Designing a nanobody against a CGNR zinc finger protein

The target is a CGNR zinc finger domain-containing protein from Streptosporangiales, possibly just one domain of it: MSSSAELIRDFVNTYDVESDTDELASPADLALWLRERDLIGPRDRATDDDLHTAHVLRAALRAALRREGGDFPTLLLQVSTRTDGAPELVPSRSGVPGGLARIAAATIGAGWDRLKVCAEGTCQWAFIDSSKNRSRSWCSMRLCGNRTKTRAYRARKRGSRRLQVSNTDTV

The starting binder is a nanobody of 116 residues: QVQLVESGGGLVQPGGRLRLSCAASGFTFRIKFMQWYRQSPGTERELVAAILISSGRTDYGDSVKGRFTISRDNAKTTVYLEMNSLKPEDTATYYCSAMIYGDEYWGRGTQVTVSS

Modelled complex:
Amino acid sequence: MSSSAELIRDFVNTYDVESDTDELASPADLALWLRERDLIGPRDRATDDDLHTAHVLRAALRAALRREGGDFPTLLLQVSTRTDGAPELVPSRSGVPGGLARIAAATIGAGWDRLKVCAEGTCQWAFIDSSKNRSRSWCSMRLCGNRTKTRAYRARKRGSRRLQVSNTDTV
Amino acid sequence: QVQLVESGGGLVQPGGRLRLSCAASGFTFRIKFMQWYRQSPGTERELVAAILISSGRTDYGDSVKGRFTISRDNAKTTVYLEMNSLKPEDTATYYCSAMIYGDEYWGRGTQVTVSS
């Protein structure tokens, strides 16, 4: 079973911003994705409303990781007692609504603070920053970091009315 | 179960050429990008080339620009590295990597030796 951060990363990455392609294109796609991760039962099916909720949740998570705040859908969780006696959050509803609630609950788990989206605005791929100081900003420096720096440099040159250049990089 | 298998390495004379392949297999995952790295004994691993799988956008290390070309065959889940005008300093173990969802996977590497 993937960690809480890995589950969110993988869910957000079902949509590729750069290519505008979506793994969750139909209710059947959503159900398969959730079932493969043991988030729903083998006979659970998704509705069009479930797919919409999944898309809203995914967008909210991506926005939250960009520190832009997200408009989260309502997803219901309740406190239950684990077999070892400790409390846990579990879905209030079964099926796909419950599976989506489990994804939302993962935000409270370990690793949220290392989960980021790529700083290149045309990319936004989610990744887990395992770097020592949590300083990684791009999913790939070569593919995305250089692109961001080059675009910021060119924008600054085009819009420059100032007599001096800032000593900070445009990253 | 994800496997990246490099092939195509070998011994070649200076000025020669080689084509490396990296085939990805295992569970079906969405691959964001694939890369080639290389490493000579006593040195740090160096990025050679990278390709975004969805768009085909590429980037190269400075020492190989104009001589090496990375390409993809999405139907076979395979990337290639065409290496031309090879020099002795290109001698290294070449490693393929792939970003799948958010995890980076590595192959075992293939040896390229450029020698008279």
């Amino acid at each position: 079973m993937s960690s809480s951060a890995e589950l969110i990363r993988d869910f957000v990455n079902t949509y590729d911003v750069e290519s505008d392609t979506d793994e969750l294109a139909s209710p059947a796609d959503l159900a398969l994705w959730l079932r493969e991760r043991d988030l729903i039962g083998p006979r659970d099916r998704a509705t069009d409303d479930d797919l919409h909720t999944a898309h809203v949740l995914r967008a909210a998570l991506r926005a939250a990781l960009r520190r832009e705040g997200g408009d989260f859908p309502t997803l219901l969780l309740q406190v239950s007692t684990r077999t070892d006696g400790a409390p846990e959050l579990v879905p209030s509803r079964s099926g796909v609504p419950g599976g989506l609630a489990r994804i939302a609950a993962a935000t409270i788990g370990a690793g949220w603070d290392r989960l980021k989206v790529c700083a290149e605005g045309t990319c936004q791929w989610a990744f887990i920053d395992s770097s020592k100081n949590r300083s990684r900003s791009w999913c790939s420096m070569r593919l995305c970091g250089n692109r961001t720096k080059t675009r910021a440099y060119r924008a600054r040159k085009r819009g420059s009315r100032r007599l001096q250049v800032s000593n900070t990089d445009t990253v | 179960q994800v496997q990246l298998v490099e092939s195509g390495g070998g011994l070649v004379q200076p000025g020669g050429r080689l084509r490396l392949s990296c085939a990805a297999s295992g569970f079906t995952f969405r691959i964001k990008f694939m890369q080639w790295y290389r490493q000579s004994p006593g040195t740090e691993r160096e990025l050679v080339a990278a390709i975004l799988i969805s768009s085909g956008r590429t980037d190269y290390g400075d020492s190989v620009k104009g001589r090496f070309t990375i390409s993809r065959d999405n139907a076979k889940t395979t990337v290639y590295l065409e290496m031309n005008s090879l020099k002795p300093e290109d001698t290294a173990t070449y490693y393929c990597s792939a970003m799948i969802y958010g995890d980076e996977y590595w192959g075992r590497g293939t040896q390229v030796t450029v020698s008279s």

The site combines helical residues of the target, including Arg9, Asp10, Asn13, Glu18, Trp33 and Arg147, with loop residues such as Asp16, Glu23, Trp125, Cys139, Arg142 and Leu143. Numbering runs sequentially along each chain and follows no antibody scheme. Every structure here, and every gain, loss or lack of change, is a computational estimate rather than a measurement. The starting nanobody cannot be placed reliably on the target. Each mutant is made from the best design so far and compared with it.

1. Arg30Thr replaces a long, positive side chain in the binder's CDR1 with a short, neutral one. The arginine has no contacts we can assign yet. The edit is predicted to impair binding and is dropped. The mutant also lacks a dependable pose, so contacts cannot explain the difference.

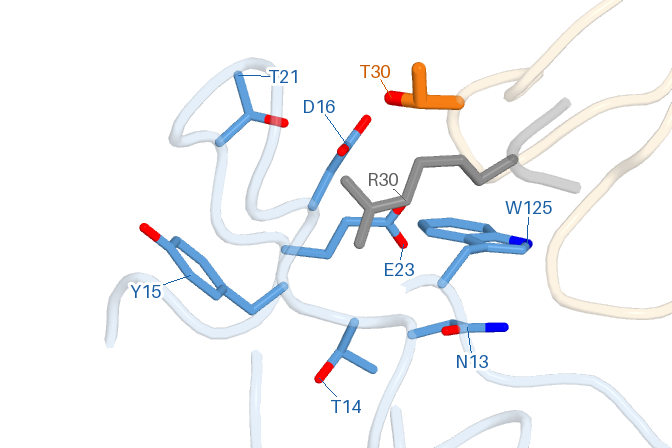
Arg30Thr near target Asn13, Thr14, Thr21 and Glu23, with the old side chain in gray, the new one in orange and target residues in blue. Throughout, dashed lines are the polar contacts of just the one model drawn; the text goes by what most predictions agree on, which may be fewer bonds.

2. Leu52Ser puts a small hydroxyl side chain in CDR2, in place of a leucine whose partners are likewise unknown. Computed binding goes up, and the edit is carried forward. The nanobody now has a defined pose, with Ser52 lightly touching target Glu18 and Leu143. Such faint contacts explain little, but a small polar group may fit beside the glutamate more easily than a bulky hydrocarbon.

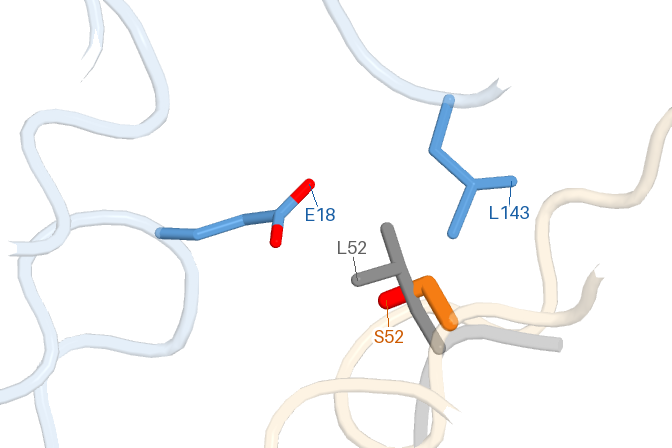
Leu52Ser with target Glu18 and Leu143.

3. Ile51Lys + Tyr101His + Gly102Phe alters CDR2 and CDR3 together. Ile51 grazes target Leu143. Tyr101 packs against Asp10 and Asn13, and hydrogen-bonds to Glu23 and, through backbone, to Asn13. Gly102 lies loosely against Arg9, Asn13, Trp125, Ala126 and Phe127. The mutant scores far below the best design so far in predicted binding and is discarded. Its placement becomes uncertain. A new charge, a shorter ring and added bulk are all possible causes, and this mutant cannot separate them.

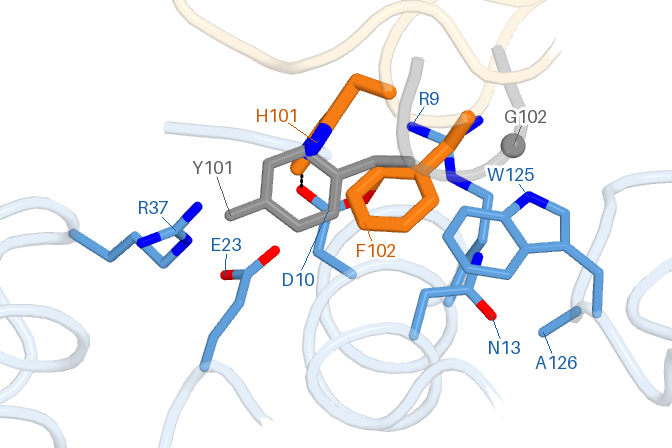
Tyr101His and Gly102Phe with target Arg9, Asp10, Asn13, Glu23 and Trp125.

4. Arg57Ser shortens a CDR2 residue that forms a salt bridge with target Glu18 and a hydrogen bond to the backbone of Leu143. The arginine also lies against Arg147, a like charge. Computed binding is essentially unchanged, and Arg57 stays. The serine hydrogen-bonds to Arg147, so relief from repulsion and a new bond may offset the lost attractions. A salt bridge has to be judged together with its surroundings.

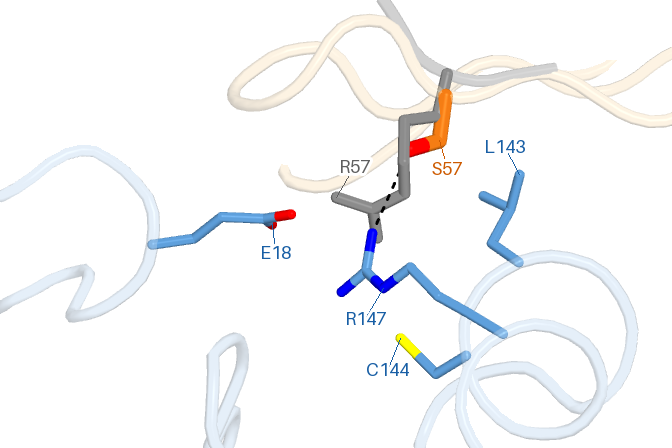
Arg57Ser with target Glu18, Leu143 and Arg147.

5. Gly102Ile adds a branched side chain where CDR3 skims target Arg9, Asn13 and the stretch from Trp125 to Phe127. This is predicted to diminish binding sharply, and glycine is retained. No reliable pose remains. There may be too little room for isoleucine, or the loop may need a backbone conformation that glycine adopts most easily.

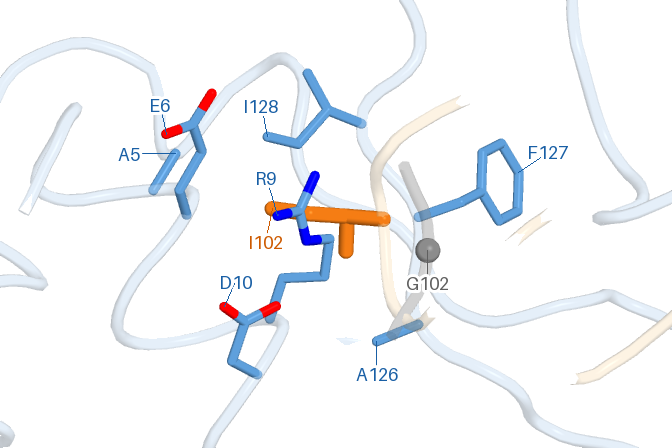
Gly102Ile laid onto the earlier design's pose, with target Arg9, Asp10, Ala126 and Phe127.

6. Lys32Tyr exchanges a charge for an aromatic ring in CDR1. The lysine makes salt bridges with target Asp16 and Glu18 while resting against Trp125. Computed binding goes down steeply, so the edit is rejected. The mutant has no settled position on the target. Lysine probably suits this spot because its hydrocarbon stem can lie on the tryptophan while its compact charged tip reaches the carboxylates, a combination tyrosine cannot offer.

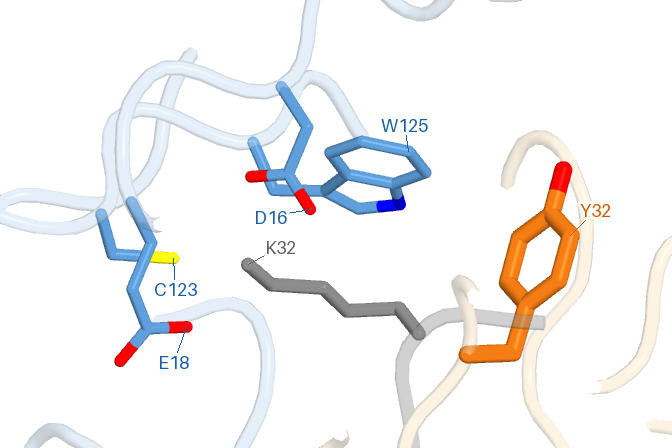
Lys32Tyr laid onto the earlier design's pose, with target Asp16, Glu18 and Trp125.

7. Tyr101His now appears alone, changing the CDR3 residue that packs against target Asp10 and Asn13 and hydrogen-bonds to Glu23. It is predicted to impair binding and is not kept. The pose is again uncertain. Histidine is shorter and probably cannot reach Glu23 as the tyrosine hydroxyl does. The loss is milder than in mutant 3, suggesting that the other edits there added to the cost.

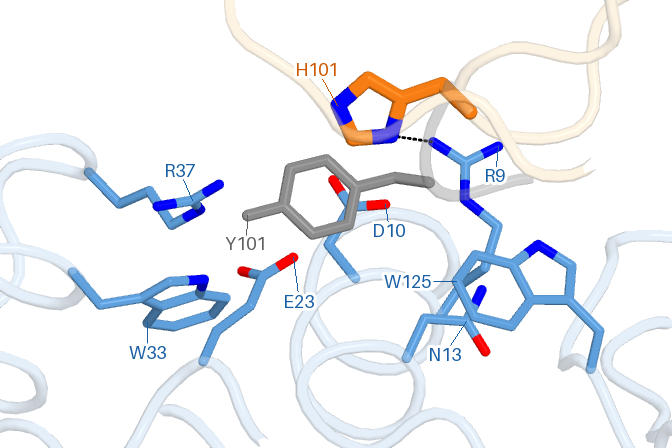
Tyr101His with target Asp10, Asn13, Glu23 and Trp33.

8. Phe33Tyr + Arg57Met + Met99Tyr involves all three CDRs. Phe33 sits against target Cys139, Ser140 and Leu143. Arg57 pairs with Glu18 and contacts Leu143 and Arg147, while Met99 just brushes Trp125, Arg136 and Cys139. The combination is predicted to diminish binding greatly and is set aside. The complex can no longer be modelled with confidence. Since serine is tolerated at 57, losing that charge is unlikely to be the whole explanation. The new tyrosines may crowd the surface around Cys139, but none of these edits is isolated.

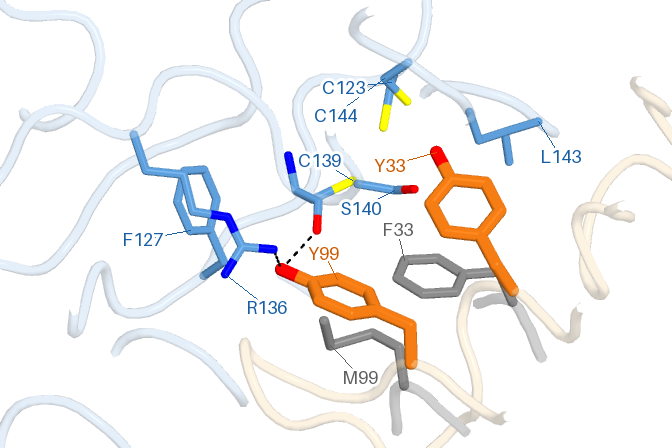
Phe33Tyr and Met99Tyr with target Arg136, Cys139, Ser140 and Leu143.

9. Arg30Gln revisits CDR1, where the arginine's contacts are now visible. It forms a salt bridge with target Glu23, packs against Glu23 and Trp125, and hydrogen-bonds to Thr21 and the backbone of Asn13 and Thr14. In predicted binding the mutant scores far below the best design so far, and Arg30 stays. The pose does not hold. Glutamine and the earlier threonine can both form hydrogen bonds, so what they lack is probably arginine's charge and reach.

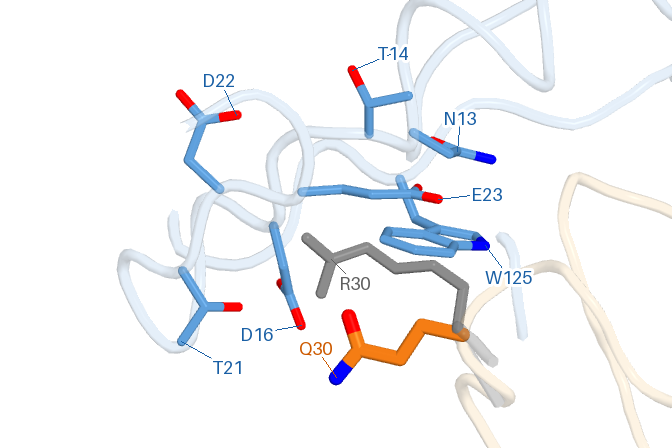
Arg30Gln laid onto the earlier design's pose, with target Asn13, Thr14, Thr21, Glu23 and Trp125.

10. Asp59Trp places a large aromatic ring in CDR2. The aspartate lies against target Arg142, forms a salt bridge with it and hydrogen-bonds to Asn146. The edit is predicted to boost binding and is carried forward. Trp59 hydrogen-bonds to the backbone of Leu143 and packs against Leu143, Asp169 and Val171. Elsewhere, binder Tyr101 gains a hydrogen bond to target Trp33. Covering nonpolar surface around Leu143 seems to be worth more than the lost ion pair.

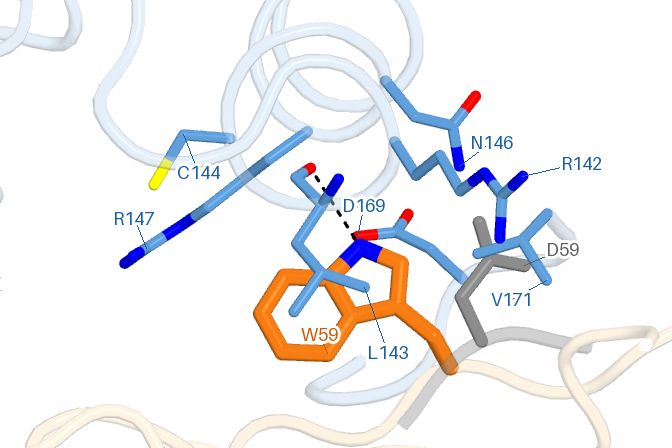
Asp59Trp with target Arg142, Leu143, Asn146, Asp169 and Val171.

11. Ser54Arg lengthens a CDR2 residue that hydrogen-bonds to target Asp16. Computed binding goes up by a large margin, and the edit joins the best design so far. Arg54 forms a salt bridge with Asp16, hydrogen-bonds to Thr21 and packs along Asp16, Ser19 and Thr21. The likely reason is that a positive charge complements this acidic stretch, while the long side chain covers neighbors that serine cannot reach.

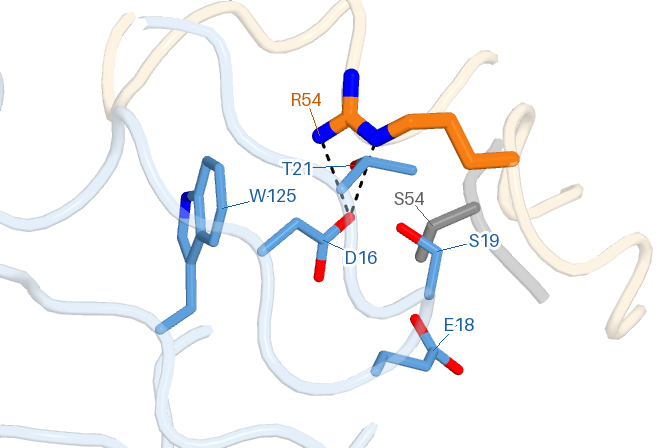
Ser54Arg with target Asp16, Ser19 and Thr21.

12. Phe29Pro changes a CDR1 residue whose ring rests against target Glu23. It is predicted to impair binding severely and is dropped. No trustworthy pose is found. The lost packing alone seems too small an explanation. Proline restricts the backbone and has no amide hydrogen, so it may distort the loop that presents Arg30 and Lys32.

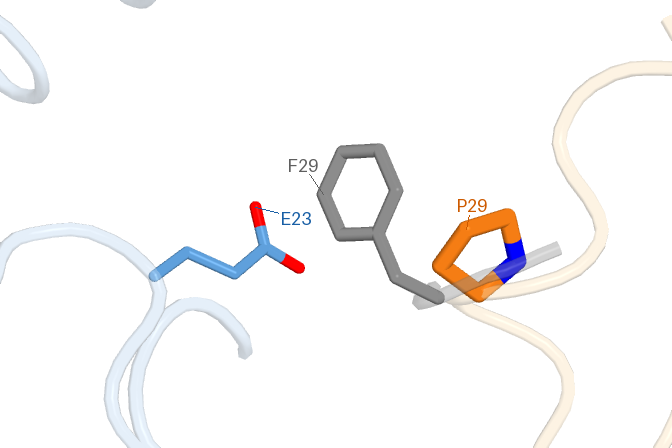
Phe29Pro with target Glu23.

13. Tyr101His returns in a binder that now carries Arg54 and Trp59. Here the tyrosine packs against target Asp10 and Asn13, makes backbone hydrogen bonds with Asn13 and Trp125, and also hydrogen-bonds to Glu23 and Trp33. Computed binding goes down, and tyrosine is retained. This time there is a pose, in which His101 packs against Arg9 and hydrogen-bonds to it. Binder Phe29 moves from Glu23 to Asp10, and Phe33 gains packing on Ser140 and Cys144. Binder Arg30 loses a salt bridge with Glu36, along with its proximity to Arg37. The shorter ring apparently cannot replace tyrosine's network, and the interface shifts.

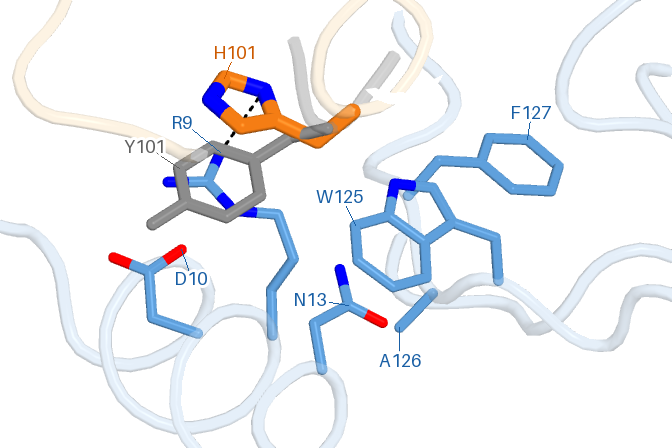
Tyr101His with the old binder laid onto the new pose, showing target Arg9, Asp10, Asn13 and Trp125.

14. Thr58Leu + Trp59Tyr + Ile100Val combines neighboring CDR2 edits with one in CDR3. Thr58 makes backbone-to-backbone hydrogen bonds with target Asn167 and Asp169 and also bonds to Thr168. Trp59 contacts Leu143, Asp169 and Val171, while Ile100 has no consistent partner. The set is predicted to improve binding, and all three edits are carried forward. Leu58 only grazes Leu143, Tyr59 packs against Arg142 and Leu143, and Val100 still makes no lasting contact. Binder Phe33 gains packing on Ser140, Arg54 a hydrogen bond to Ser19, and Arg57 one to the backbone of Leu143, though Arg57 loses a salt bridge with Asp169. The binder seems to trade the target's C-terminal tail for a closer fit on the main site, but no single edit can be credited.

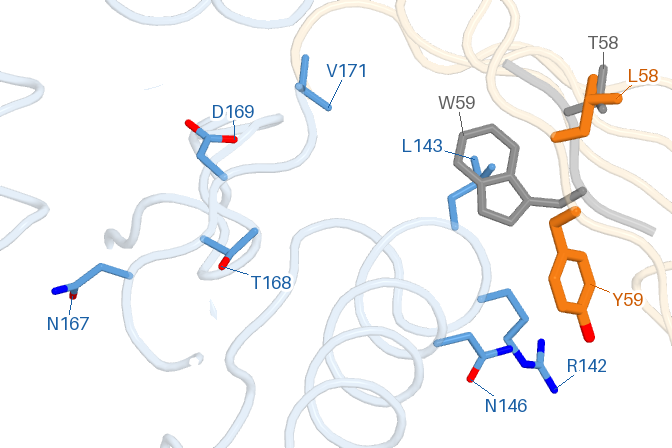
Trp59Tyr and Thr58Leu with target Arg142, Leu143, Asn167, Asp169 and Val171.

15. Gly102Tyr introduces a polar aromatic ring at a CDR3 position that now only skims target Arg9. The mutant scores far below the best design so far in predicted binding and is rejected. As with isoleucine, the pose becomes unreliable. Similar results from such different side chains suggest a limit on space or backbone shape. A residue with few contacts is not necessarily free to change.

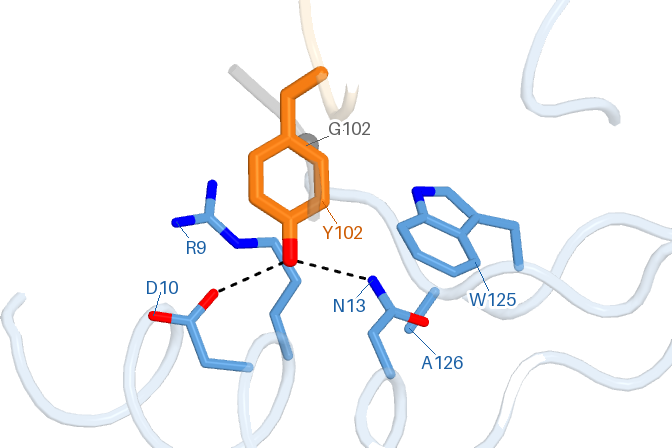
Gly102Tyr with target Arg9, Asp10, Asn13 and Trp125.

16. Lys32Arg keeps the positive charge of the CDR1 residue that pairs with target Asp16 and Glu18 and lies on Trp125. The edit is predicted to diminish binding and is not kept. Arg32 preserves those interactions and also packs against Asp16. However, binder Phe33 loses its packing on Cys139 and Ser140, and Ser52 loses a hydrogen bond to Glu18. The broader guanidinium group probably displaces its neighbors. Taken with the larger loss for tyrosine, this suggests that both charge and size matter here.

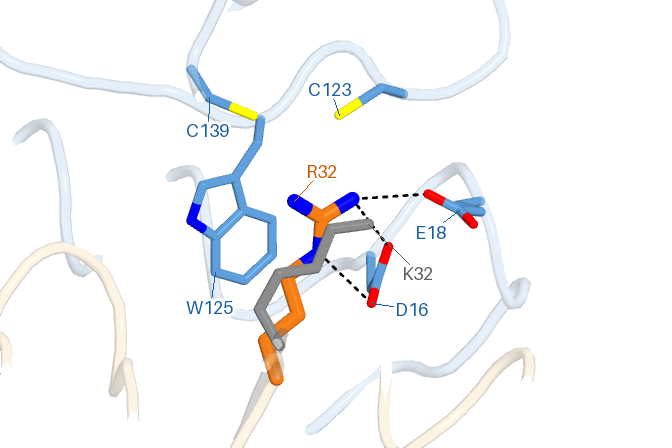
Lys32Arg with target Asp16, Glu18, Trp125 and Cys139.

The best design overall is mutant 14, which differs from the start by Leu52Ser + Ser54Arg + Thr58Leu + Asp59Tyr + Ile100Val. Its predicted binding is far better than that of the starting nanobody, and its interface is modelled with confidence.

Its sequence is: QVQLVESGGGLVQPGGRLRLSCAASGFTFRIKFMQWYRQSPGTERELVAAISIRSGRLYYGDSVKGRFTISRDNAKTTVYLEMNSLKPEDTATYYCSAMVYGDEYWGRGTQVTVSS

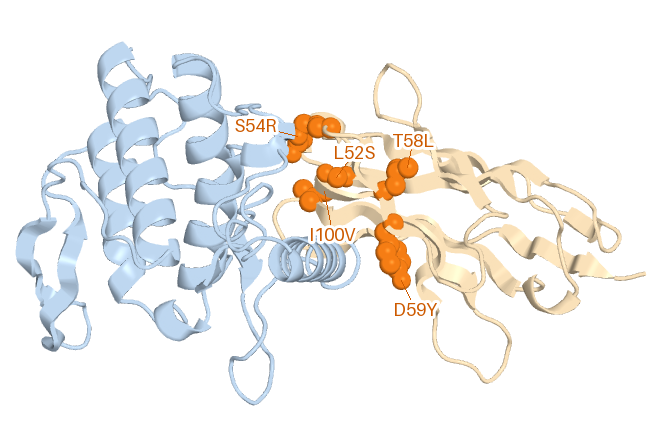
The whole final complex, with the target in pale blue, the binder in pale orange and the side chains that differ from the start as orange spheres.

What does this target want from a binder? The predictions favor positive side chains facing its acidic stretch: binder Arg30 toward Glu23 and Glu36, Lys32 at Asp16 and Glu18, and Arg54 along Asp16, Ser19 and Thr21. They also favor a small polar residue at binder position 52, where serine joins Ser55 in hydrogen bonding to Glu18. Position 57, beside target Arg147, accepts either arginine or serine.

Around target Arg142 and Leu143, the predictions favor an aromatic ring over aspartate at binder position 59. Binder Phe33, Leu47 and Ala50 add nonpolar packing in this region, although none is varied on its own. In CDR3, the preferred residues are Tyr101, which links target Asp10, Asn13, Glu23 and Trp33, and glycine at 102.

The predictions argue against neutralizing binder position 30, replacing Lys32 with something bulkier, putting proline at 29, shortening Tyr101 to histidine or adding a large side chain at 102.